# Substitutions in a minibinder against a ZZ-type domain-containing protein

The target was a ZZ-type domain-containing protein from *Caenorhabditis*.

Target sequence: MVYHEELKWAHPDHHDEIMKSSNGGAEPIQVQSAIHTSRIEESRITSHYGTELVYVTFYTYEDRKLVRMVLDERYAFEELLQKANELLPLGRWRLFCGTDTHVSSEFKNSRQVWDAIKQTSYYGIRYLEVRLIKIGESARCDGCYREIFGSRYKCTECADFDLCGVCEMGPIHSFHKLIKI

Starting binder sequence: MMSEEEREEEREMLEEAFRFFQSNGVNISWEEFKSMPLEEQRGLIKFLYYLDFRERAFAFFRR

Predicted structure:
């Protein structure tokens, strides 16, 4: 009889015994690191700022880059932006919470990044998904007024009218020819 | 409690799994992976399978 000790990595429920030891997974932030020591000098008067190990996935329309980062609560936004510029150097990027298929709010400061990090965990792994949009390359849909992150349909007769793919499928502006760009 | 032999076998499985994912947009070096504590290696591999499953599910339902 072959023993079926197959490792189940597809679903978190299969590793409950392993995850029991993760009670220490909420480790104290590594404030005693050399990097933390210099930042402690900057913040010693008020409060302790945290650091977190975060697995960040950067998305463009076509690319995905997963990296391991140690983020500082005070500078997380700048640290993400710097990493994005290192990984995808031909753009100036806006950072959004999202993926290649779903985009929500824009990150504009480190507090917003930090709040998003605190809302994500998968078996002791902090993660963050960041959609990158080039500055100056977005358009706004004139049907729903959201930014267009996917297919863009431009009116050939109006001076400045665009629809996203969802609105283009509807009756909005159907009296003019639209071209996909 | 796991024996030393069981931990080494798990470590080898985790390393094999990481090599499987390493070519698909994972910008984590082999050296960085090997230097992680075992608990972090476990969490990362579970996370990579989760991302892979999620992406395949989305592709299936996009039509």
């Amino acid at each position: 009889m072959v023993y079926h000790e197959e490792l189940k990595w597809a679903h978190p429920d299969h590793h409950d015994e392993i995850m029991k030891s993760s009670n220490g997974g909420a480790e104290p932030i590594q404030v005693q690191s050399a990097i933390h020591t210099s930042r402690i000098e900057e913040s010693r008067i008020t409060s302790h700022y945290g650091t977190e190990l975060v697995y960040v996935t950067f998305y463009t329309y076509e690319d995905r880059k997963l990296v391991r980062m140690v983020l500082d609560e005070r500078y997380a936004f700048e640290e993400l932006l710097q990493k994005a510029n290192e990984l995808l150097p031909l753009g100036r990027w806006r950072l959004f919470c999202g993926t290649d298929t779903h985009v929500s709010s824009e990150f504009k400061n480190s507090r917003q990044v930090w709040d998003a990090i605190k809302q994500t965990s998968y078996y002791g792994i902090r993660y963050l998904e960041v959609r990158l949009i080039k500055i100056g390359e977005s358009a706004r849909c004139d049907g729903c007024y959201r930014e267009i992150f996917g297919s863009r349909y431009k009116c050939t007769e109006c001076a400045d009218f665009d629809l996203c793919g969802v609105c283009e499928m509807g009756p909005i502006h159907s009296f003019h020819k639209l071209i996909k760009i | 409690m796991m024996s030393e032999e069981e931990r080494e076998e798990e470590r080898e499985m985790l390393e094999e799994a990481f090599r499987f994912f390493q070519s698909n947009g994972v910008n984590i070096s082999w050296e960085e992976f090997k230097s992680m504590p075992l608990e972090e290696q476990r969490g990362l591999i579970k996370f990579l399978y989760y991302l892979d499953f999620r992406e395949r599910a989305f592709a299936f339902f996009r039509r």

All structures and effects on binding were computed predictions, not measurements.

## 1. Glu39 to His

The predicted effect on affinity of changing binder Glu39 to His was detrimental. Neither side chain at this helix 3 position made steady contact with the target, and binder Met36 gained packing against target Arg68, so the contacts did not explain the loss. The starting design remained the template, the best design so far and the basis for the next mutant.

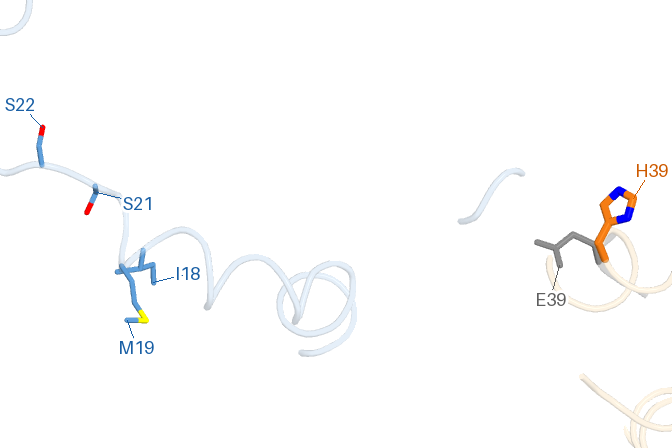
Glu39 to His, with the old side chain in gray, the new one in orange, and target Ile18, Met19, Ser21 and Ser22 in blue. Dashes in these pictures mark polar contacts in a single prediction; the description keeps to bonds found in a majority of the models.

## 2. Leu44 to Gly

Relative to the template, the Leu44 to Gly mutant was predicted to bind worse. Leu44, in helix 3, had rested against target Tyr55, whereas glycine only grazed target Ile125. The binder shifted and found new packing elsewhere, but its Gly25 and Asn27 lost their backbone hydrogen bonds to target Leu66. Glycine removes a hydrophobic side chain and tends to loosen a helix, and either change may have unseated the binder.

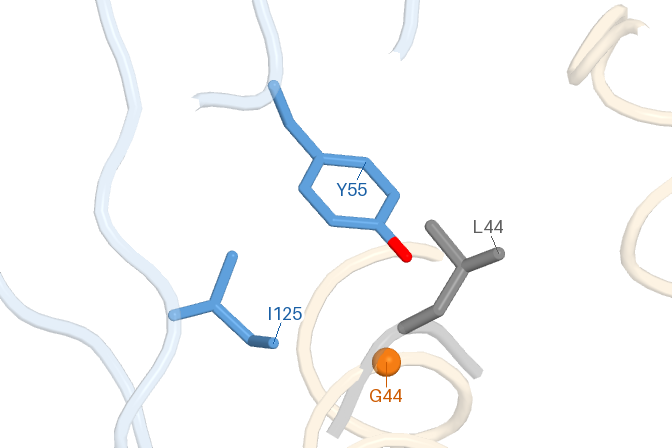
Leu44 to Gly, with target Tyr55 and Ile125.

## 3. Glu39 to Lys and Lys46 to Met

When Glu39 to Lys and Lys46 to Met were introduced, the modelled complex was about as tight as before, and the template was kept. Both positions lay in helix 3, and position 39 still had no steady partner. Lys46 had packed against target Trp9 and Tyr123, while methionine, in a shifted pose, kept only Tyr123. This suggested that the contact between position 46 and Trp9 was dispensable.

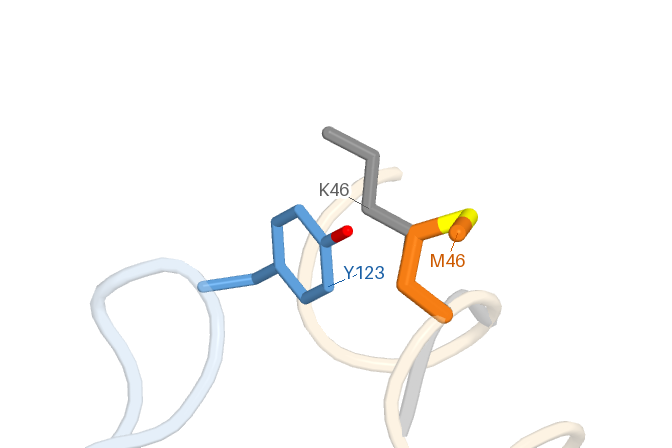
Lys46 to Met beside target Tyr123, with the old binder laid onto the new pose.

## 4. Glu32 to Asn and Leu48 to Met

As a result of Glu32 to Asn and Leu48 to Met, predicted affinity decreased sharply. Glu32, in helix 2, had packed against target Arg68 and formed a salt bridge with it, while Leu48, in helix 3, had only brushed target Leu66. The mutant could not be placed reliably on the target. Neutral asparagine cannot preserve a salt bridge, which offered one explanation, but neither substitution was tested alone.

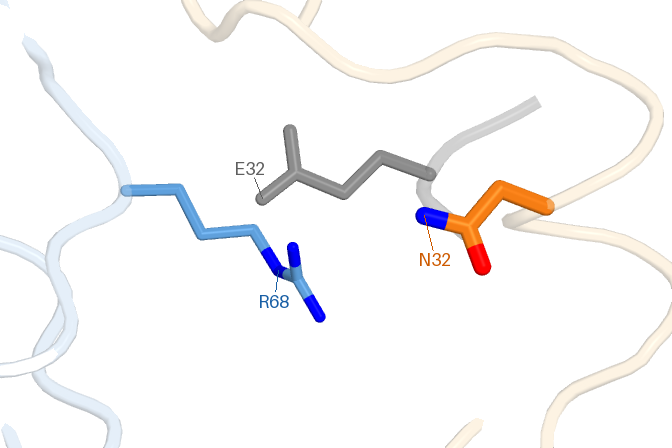
Glu32 to Asn, with target Arg68.

## 5. Arg54 to His

As for Arg54 to His, the binder ended up with far worse predicted binding. From helix 3, Arg54 had made a hydrogen bond to target Tyr59 and a salt bridge to target Glu129. Histidine is shorter and mostly uncharged at neutral pH, so it probably could not take over that role, although the mutant's pose was too uncertain to show its contacts.

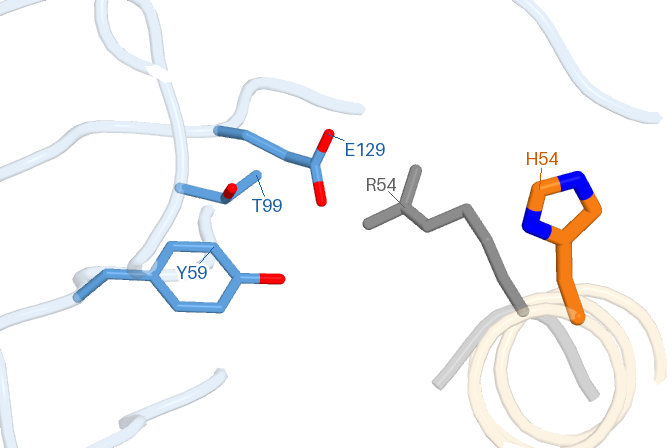
Arg54 to His near target Tyr59, Thr99 and Glu129, with the mutant laid onto the earlier pose.

## 6. Asn27 to His and Lys46 to His

The computed effect on affinity of Asn27 to His with Lys46 to His was beneficial, and this mutant became the template. In the binder's loop, His27 retained the backbone hydrogen bond to target Leu66 and added packing against target Lys65, Val67 and Leu87. His46 traded the lysine's contacts with target Trp9 and Tyr123 for a light touch on Tyr122. The surface covered by the His27 ring was a plausible source of the gain, but the two substitutions were not separated.

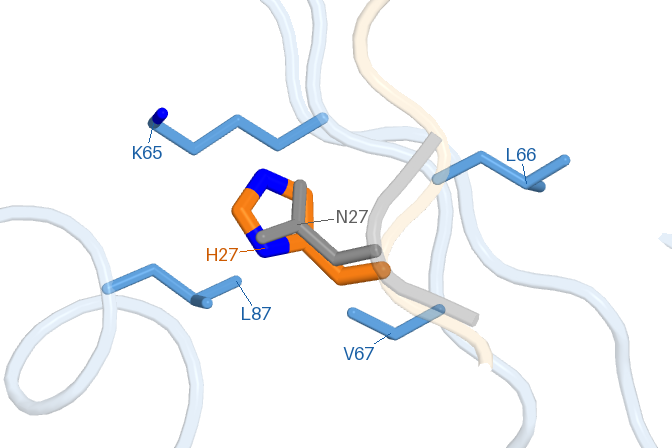
Asn27 to His, with target Lys65, Leu66, Val67 and Leu87.

## 7. Asn24 to Ala and Glu39 to Ala

Relative to the new template, the mutant carrying Asn24 to Ala and Glu39 to Ala was expected to bind worse. Loop position 24 kept its hydrogen bond to target Arg64, which ran through the backbone, and position 39 again lacked a steady contact. The pose shifted, but the local contacts gave no reason for the decline.

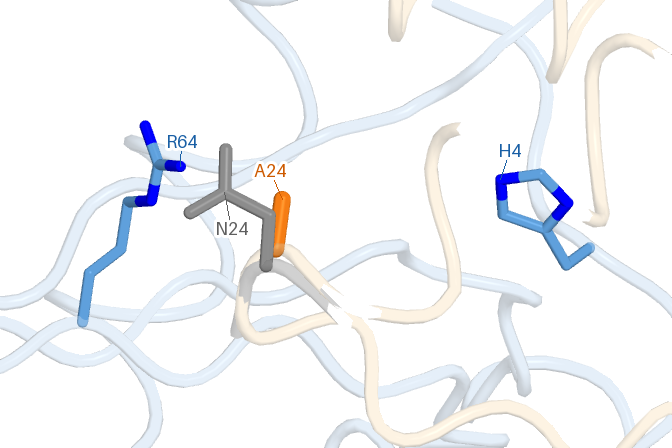
Asn24 to Ala, with target His4 and Arg64.

## 8. Phe58 to Tyr

When Phe58 to Tyr was introduced, the predicted strength of the complex was essentially no different, and the template stood. Phe58, late in helix 3, had leaned on target Thr101, which tyrosine scarcely reached in the shifted pose. This contact with a target loop appeared to contribute little.

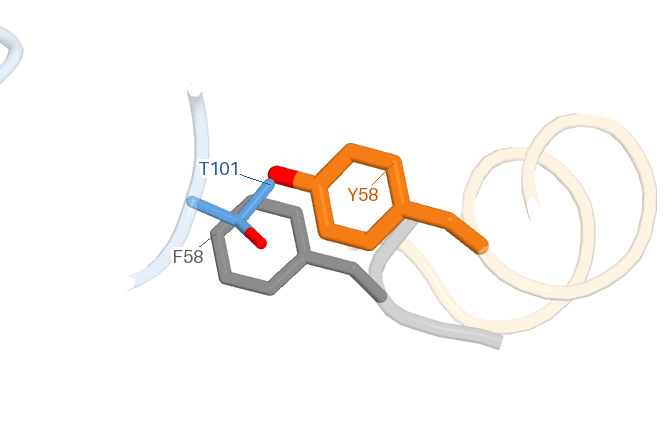
Phe58 to Tyr, with target Thr101.

## 9. Phe47 to Leu

As a result of Phe47 to Leu, computed affinity increased, and the substitution was carried into the template. At this helix 3 position, leucine met the same target residues as phenylalanine had: Tyr122, Ile125 and Tyr127. The binder shifted, bringing its Leu51 against target Tyr127 and giving up the backbone hydrogen bond from its Asn24 to target Arg64. A smaller side chain that was still hydrophobic may have let the helix settle better on this largely aromatic patch.

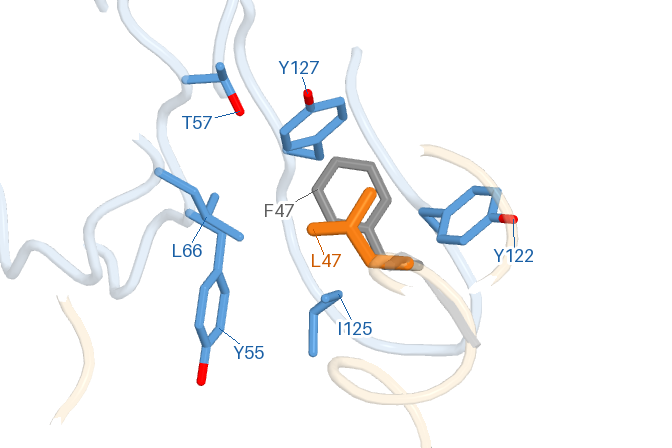
Phe47 to Leu, with target Tyr55, Thr57, Leu66, Tyr122, Ile125 and Tyr127.

## 10. Leu51 to Phe

As for Leu51 to Phe, the binder ended up binding worse in the prediction. Leu51, one helical turn beyond Leu47, had lain against target Tyr127. Phenylalanine kept that contact and also reached target Leu66 and Glu129, and binder Met36 and His46 gained packing too. Broader contact was thus no guarantee of a better fit. The ring may have crowded Glu129, the salt-bridge partner of binder Arg54.

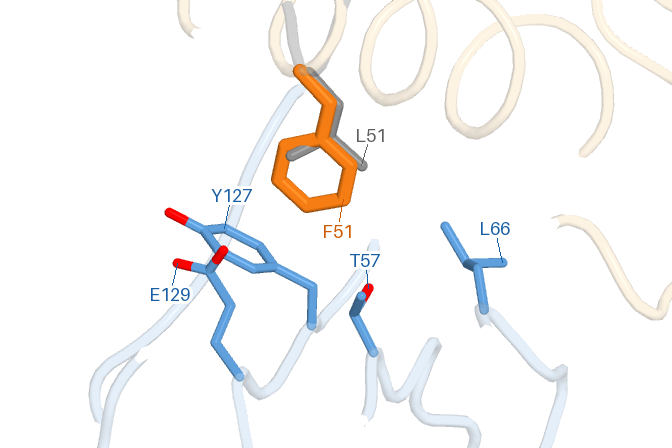
Leu51 to Phe among target Thr57, Leu66, Tyr127 and Glu129, with the old binder laid onto the new pose.

## 11. Leu51 to Phe and Arg62 to Phe

The predicted effect on affinity of Leu51 to Phe with Arg62 to Phe was detrimental. The pose shifted, and Phe51 again pressed on target Leu66, Tyr127 and Glu129. At the end of helix 3, Arg62 had only skimmed target Thr101, and its replacement found no steady partner. Phe51, already unfavorable alone, could have accounted for the result.

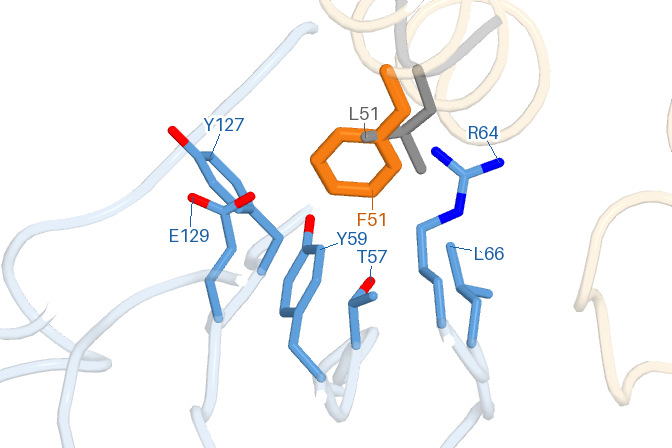
Leu51 to Phe, with target Thr57, Tyr59, Arg64, Leu66, Tyr127 and Glu129.

## 12. Leu51 to Arg

Relative to the template, the Leu51 to Arg mutant was predicted to bind far worse. Instead of lying on target Tyr127, the new side chain lay against target Arg64, bringing positive charges together. Binder His27 also lost its packing with target Leu87, as did binder Leu47 with target Tyr122. Charge repulsion, added to the lost hydrophobic contacts, probably explained why arginine fared worse than phenylalanine.

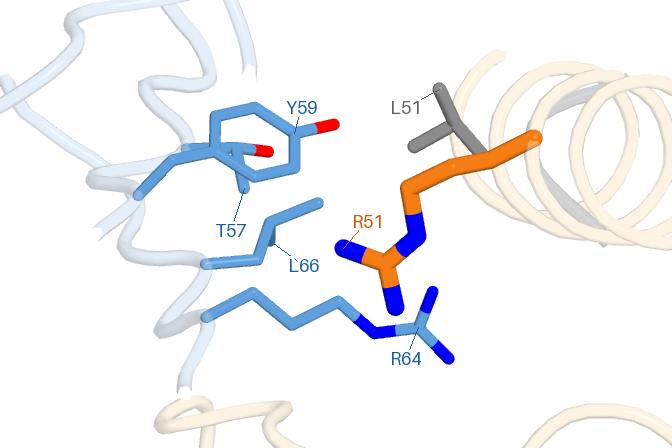
Leu51 to Arg among target Thr57, Tyr59, Arg64 and Leu66, with the old binder laid onto the new pose.

## 13. Tyr50 to Lys and Phe58 to Met

When Tyr50 to Lys and Phe58 to Met were introduced, the modelled complex was about as tight as the template's, and neither was adopted. In helix 3, Lys50 kept the tyrosine's contact with target Tyr122 and added Tyr127, while position 58 lost its faint contact with target Thr101. The shifted pose brought binder Phe53 and Arg56 near target Arg64, the latter with a like charge, and broke the salt bridge from binder Glu32 to target Arg68. Gains and losses may have cancelled.

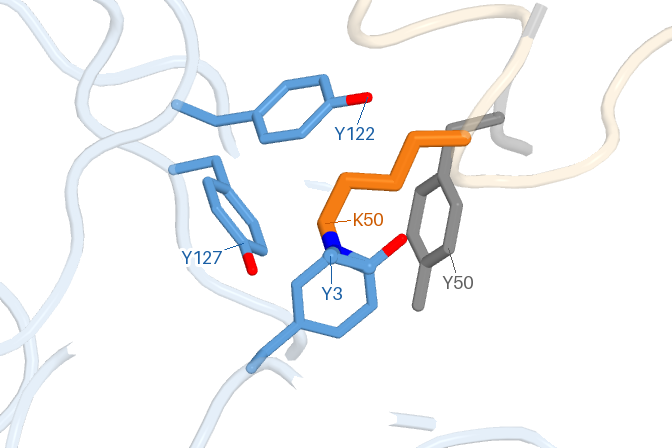
Tyr50 to Lys near target Tyr3, Tyr122 and Tyr127, with the old binder laid onto the new pose.

## 14. Tyr50 to Lys

With Tyr50 to Lys alone, predicted affinity held, and the template was unchanged. Lysine again lay against target Tyr122 and Tyr127, suggesting that its long aliphatic stem could stand in for the ring. Binder Arg54 lost its hydrogen bond to target Tyr59 at no evident net cost, a hint that its salt bridge was the more important interaction.

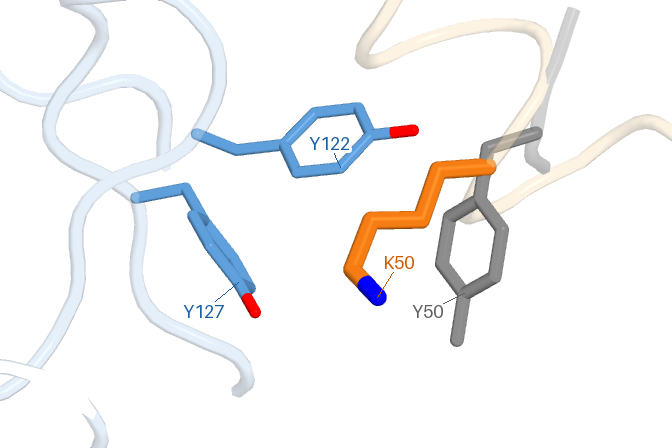
Tyr50 to Lys, with target Tyr122 and Tyr127.

## 15. Val26 to Ile

As for Val26 to Ile, the binder was expected to bind about as well as before, so valine stayed. Both residues made only glancing contact with target Leu66 from the binder's loop. The extra carbon of isoleucine apparently found nothing useful to fill.

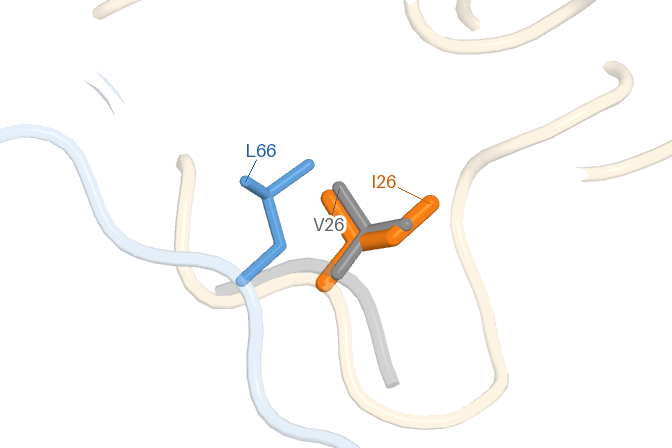
Val26 to Ile beside target Leu66, with the old binder laid onto the new pose.

## 16. Glu16 to Ala and Leu51 to Phe

The computed effect on affinity of Glu16 to Ala with Leu51 to Phe was detrimental. Position 16, in helix 1, had no steady target contact before or after. Phe51 once more reached target Leu66, Tyr127 and Glu129, and in the shifted pose binder Leu47 lost its packing with target Ile125. The result agreed with the other Phe51 mutants, again suggesting that the ring was too bulky.

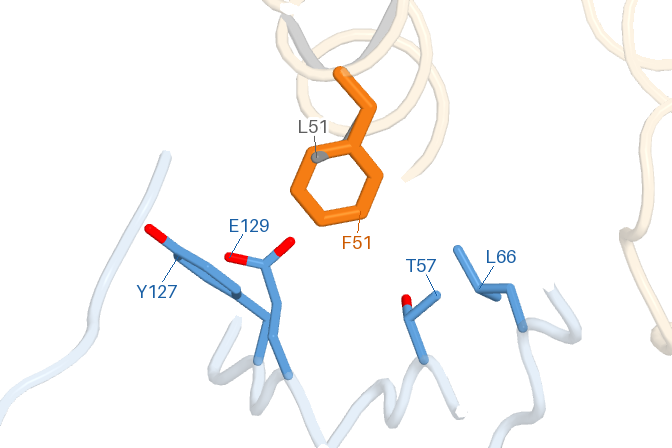
Leu51 to Phe among target Thr57, Leu66, Tyr127 and Glu129, with the old binder laid onto the new pose.

## 17. Glu32 to Thr and Glu40 to Ala

Relative to the template, the mutant with Glu32 to Thr and Glu40 to Ala was predicted to bind far worse. Both glutamates had formed salt bridges with target Arg68, and Glu40, in helix 3, had also packed against and hydrogen-bonded to target Tyr55. Thr32 hardly reached Arg68, Ala40 had no steady contact, and binder His27, His46 and Leu47 each lost packing as the pose moved. Depriving Arg68 of both acidic partners was a likely cause, though the share of each substitution was unknown.

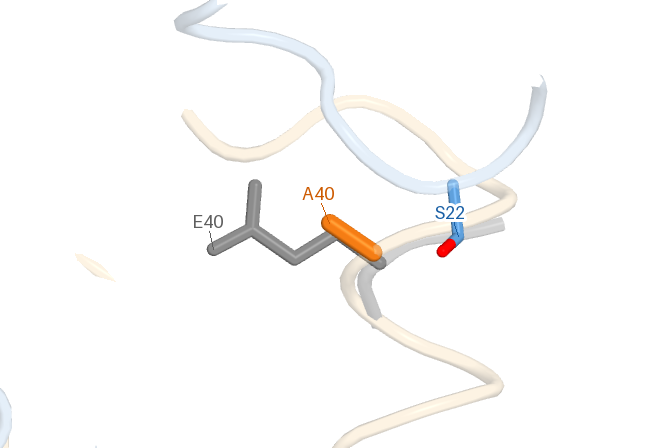
Glu40 to Ala near target Ser22, with the old binder laid onto the new pose.

## 18. Ala17 to Val

When Ala17 to Val was introduced, the predicted complex was far weaker. Neither residue at this helix 1 position made steady contact with the target, so the effect seemed indirect. The pose shifted: binder Met13 met target Tyr3, but binder Ile28 left target Tyr55 and Arg68, and binder Leu47 left target Ile125. Valine is bulkier than alanine and less suited to helices, and it may have disturbed the binder's own packing.

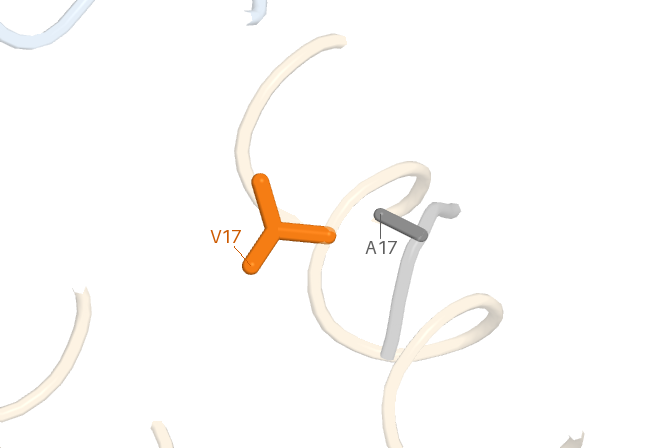
Ala17 to Val, with the old binder laid onto the new pose and no target residue close enough to draw.

## What the target wanted from a binder

The best design was mutant 9, which carried Asn27 to His, Lys46 to His and Phe47 to Leu. It was predicted to bind far better than the starting design, and its interface was modelled with confidence.

Final binder sequence: MMSEEEREEEREMLEEAFRFFQSNGVHISWEEFKSMPLEEQRGLIHLLYYLDFRERAFAFFRR

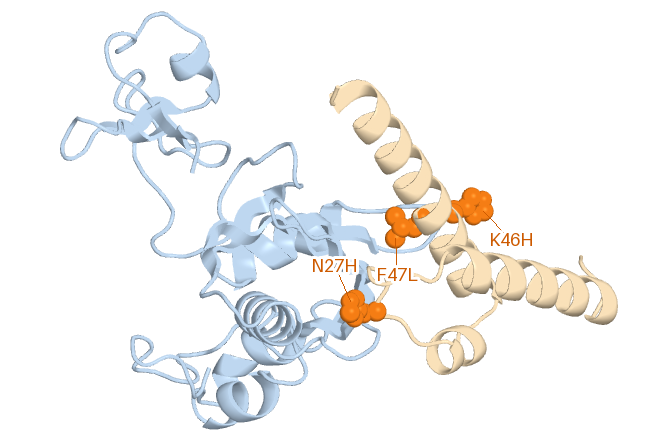
The final complex, with the target in pale blue, the binder in pale orange and the side chains that differ from the start as orange spheres.

The predictions favored a binder loop running along a target strand, with Gly25 and His27 making backbone hydrogen bonds to target Leu66 and the His27 ring covering target Lys65, Val67 and Leu87. Binder Ile28 added hydrophobic packing against target Tyr55, Leu66 and Arg68.

Along helix 3, they favored medium-sized hydrophobic side chains: Leu44 against target Tyr55, Leu47 against target Tyr122, Ile125 and Tyr127, and Leu51 against target Tyr127. Binder His46, adopted together with His27, rested on target Tyr123. Around this packing, they favored complementary charges, with binder Glu32 and Glu40 facing target Arg68 and binder Arg54 facing target Glu129. Binder Glu55 paired with target Arg64 but was never varied. Binder positions 26, 50 and 58 tolerated the substitutions tried.

The predictions disfavored glycine at binder position 44, an aromatic ring or especially a positive charge at 51, histidine at 54, and the joint removal of the acids at 32 and 40. They also disfavored valine at 17 and histidine at 39, so a position without steady target contact was not necessarily free to change.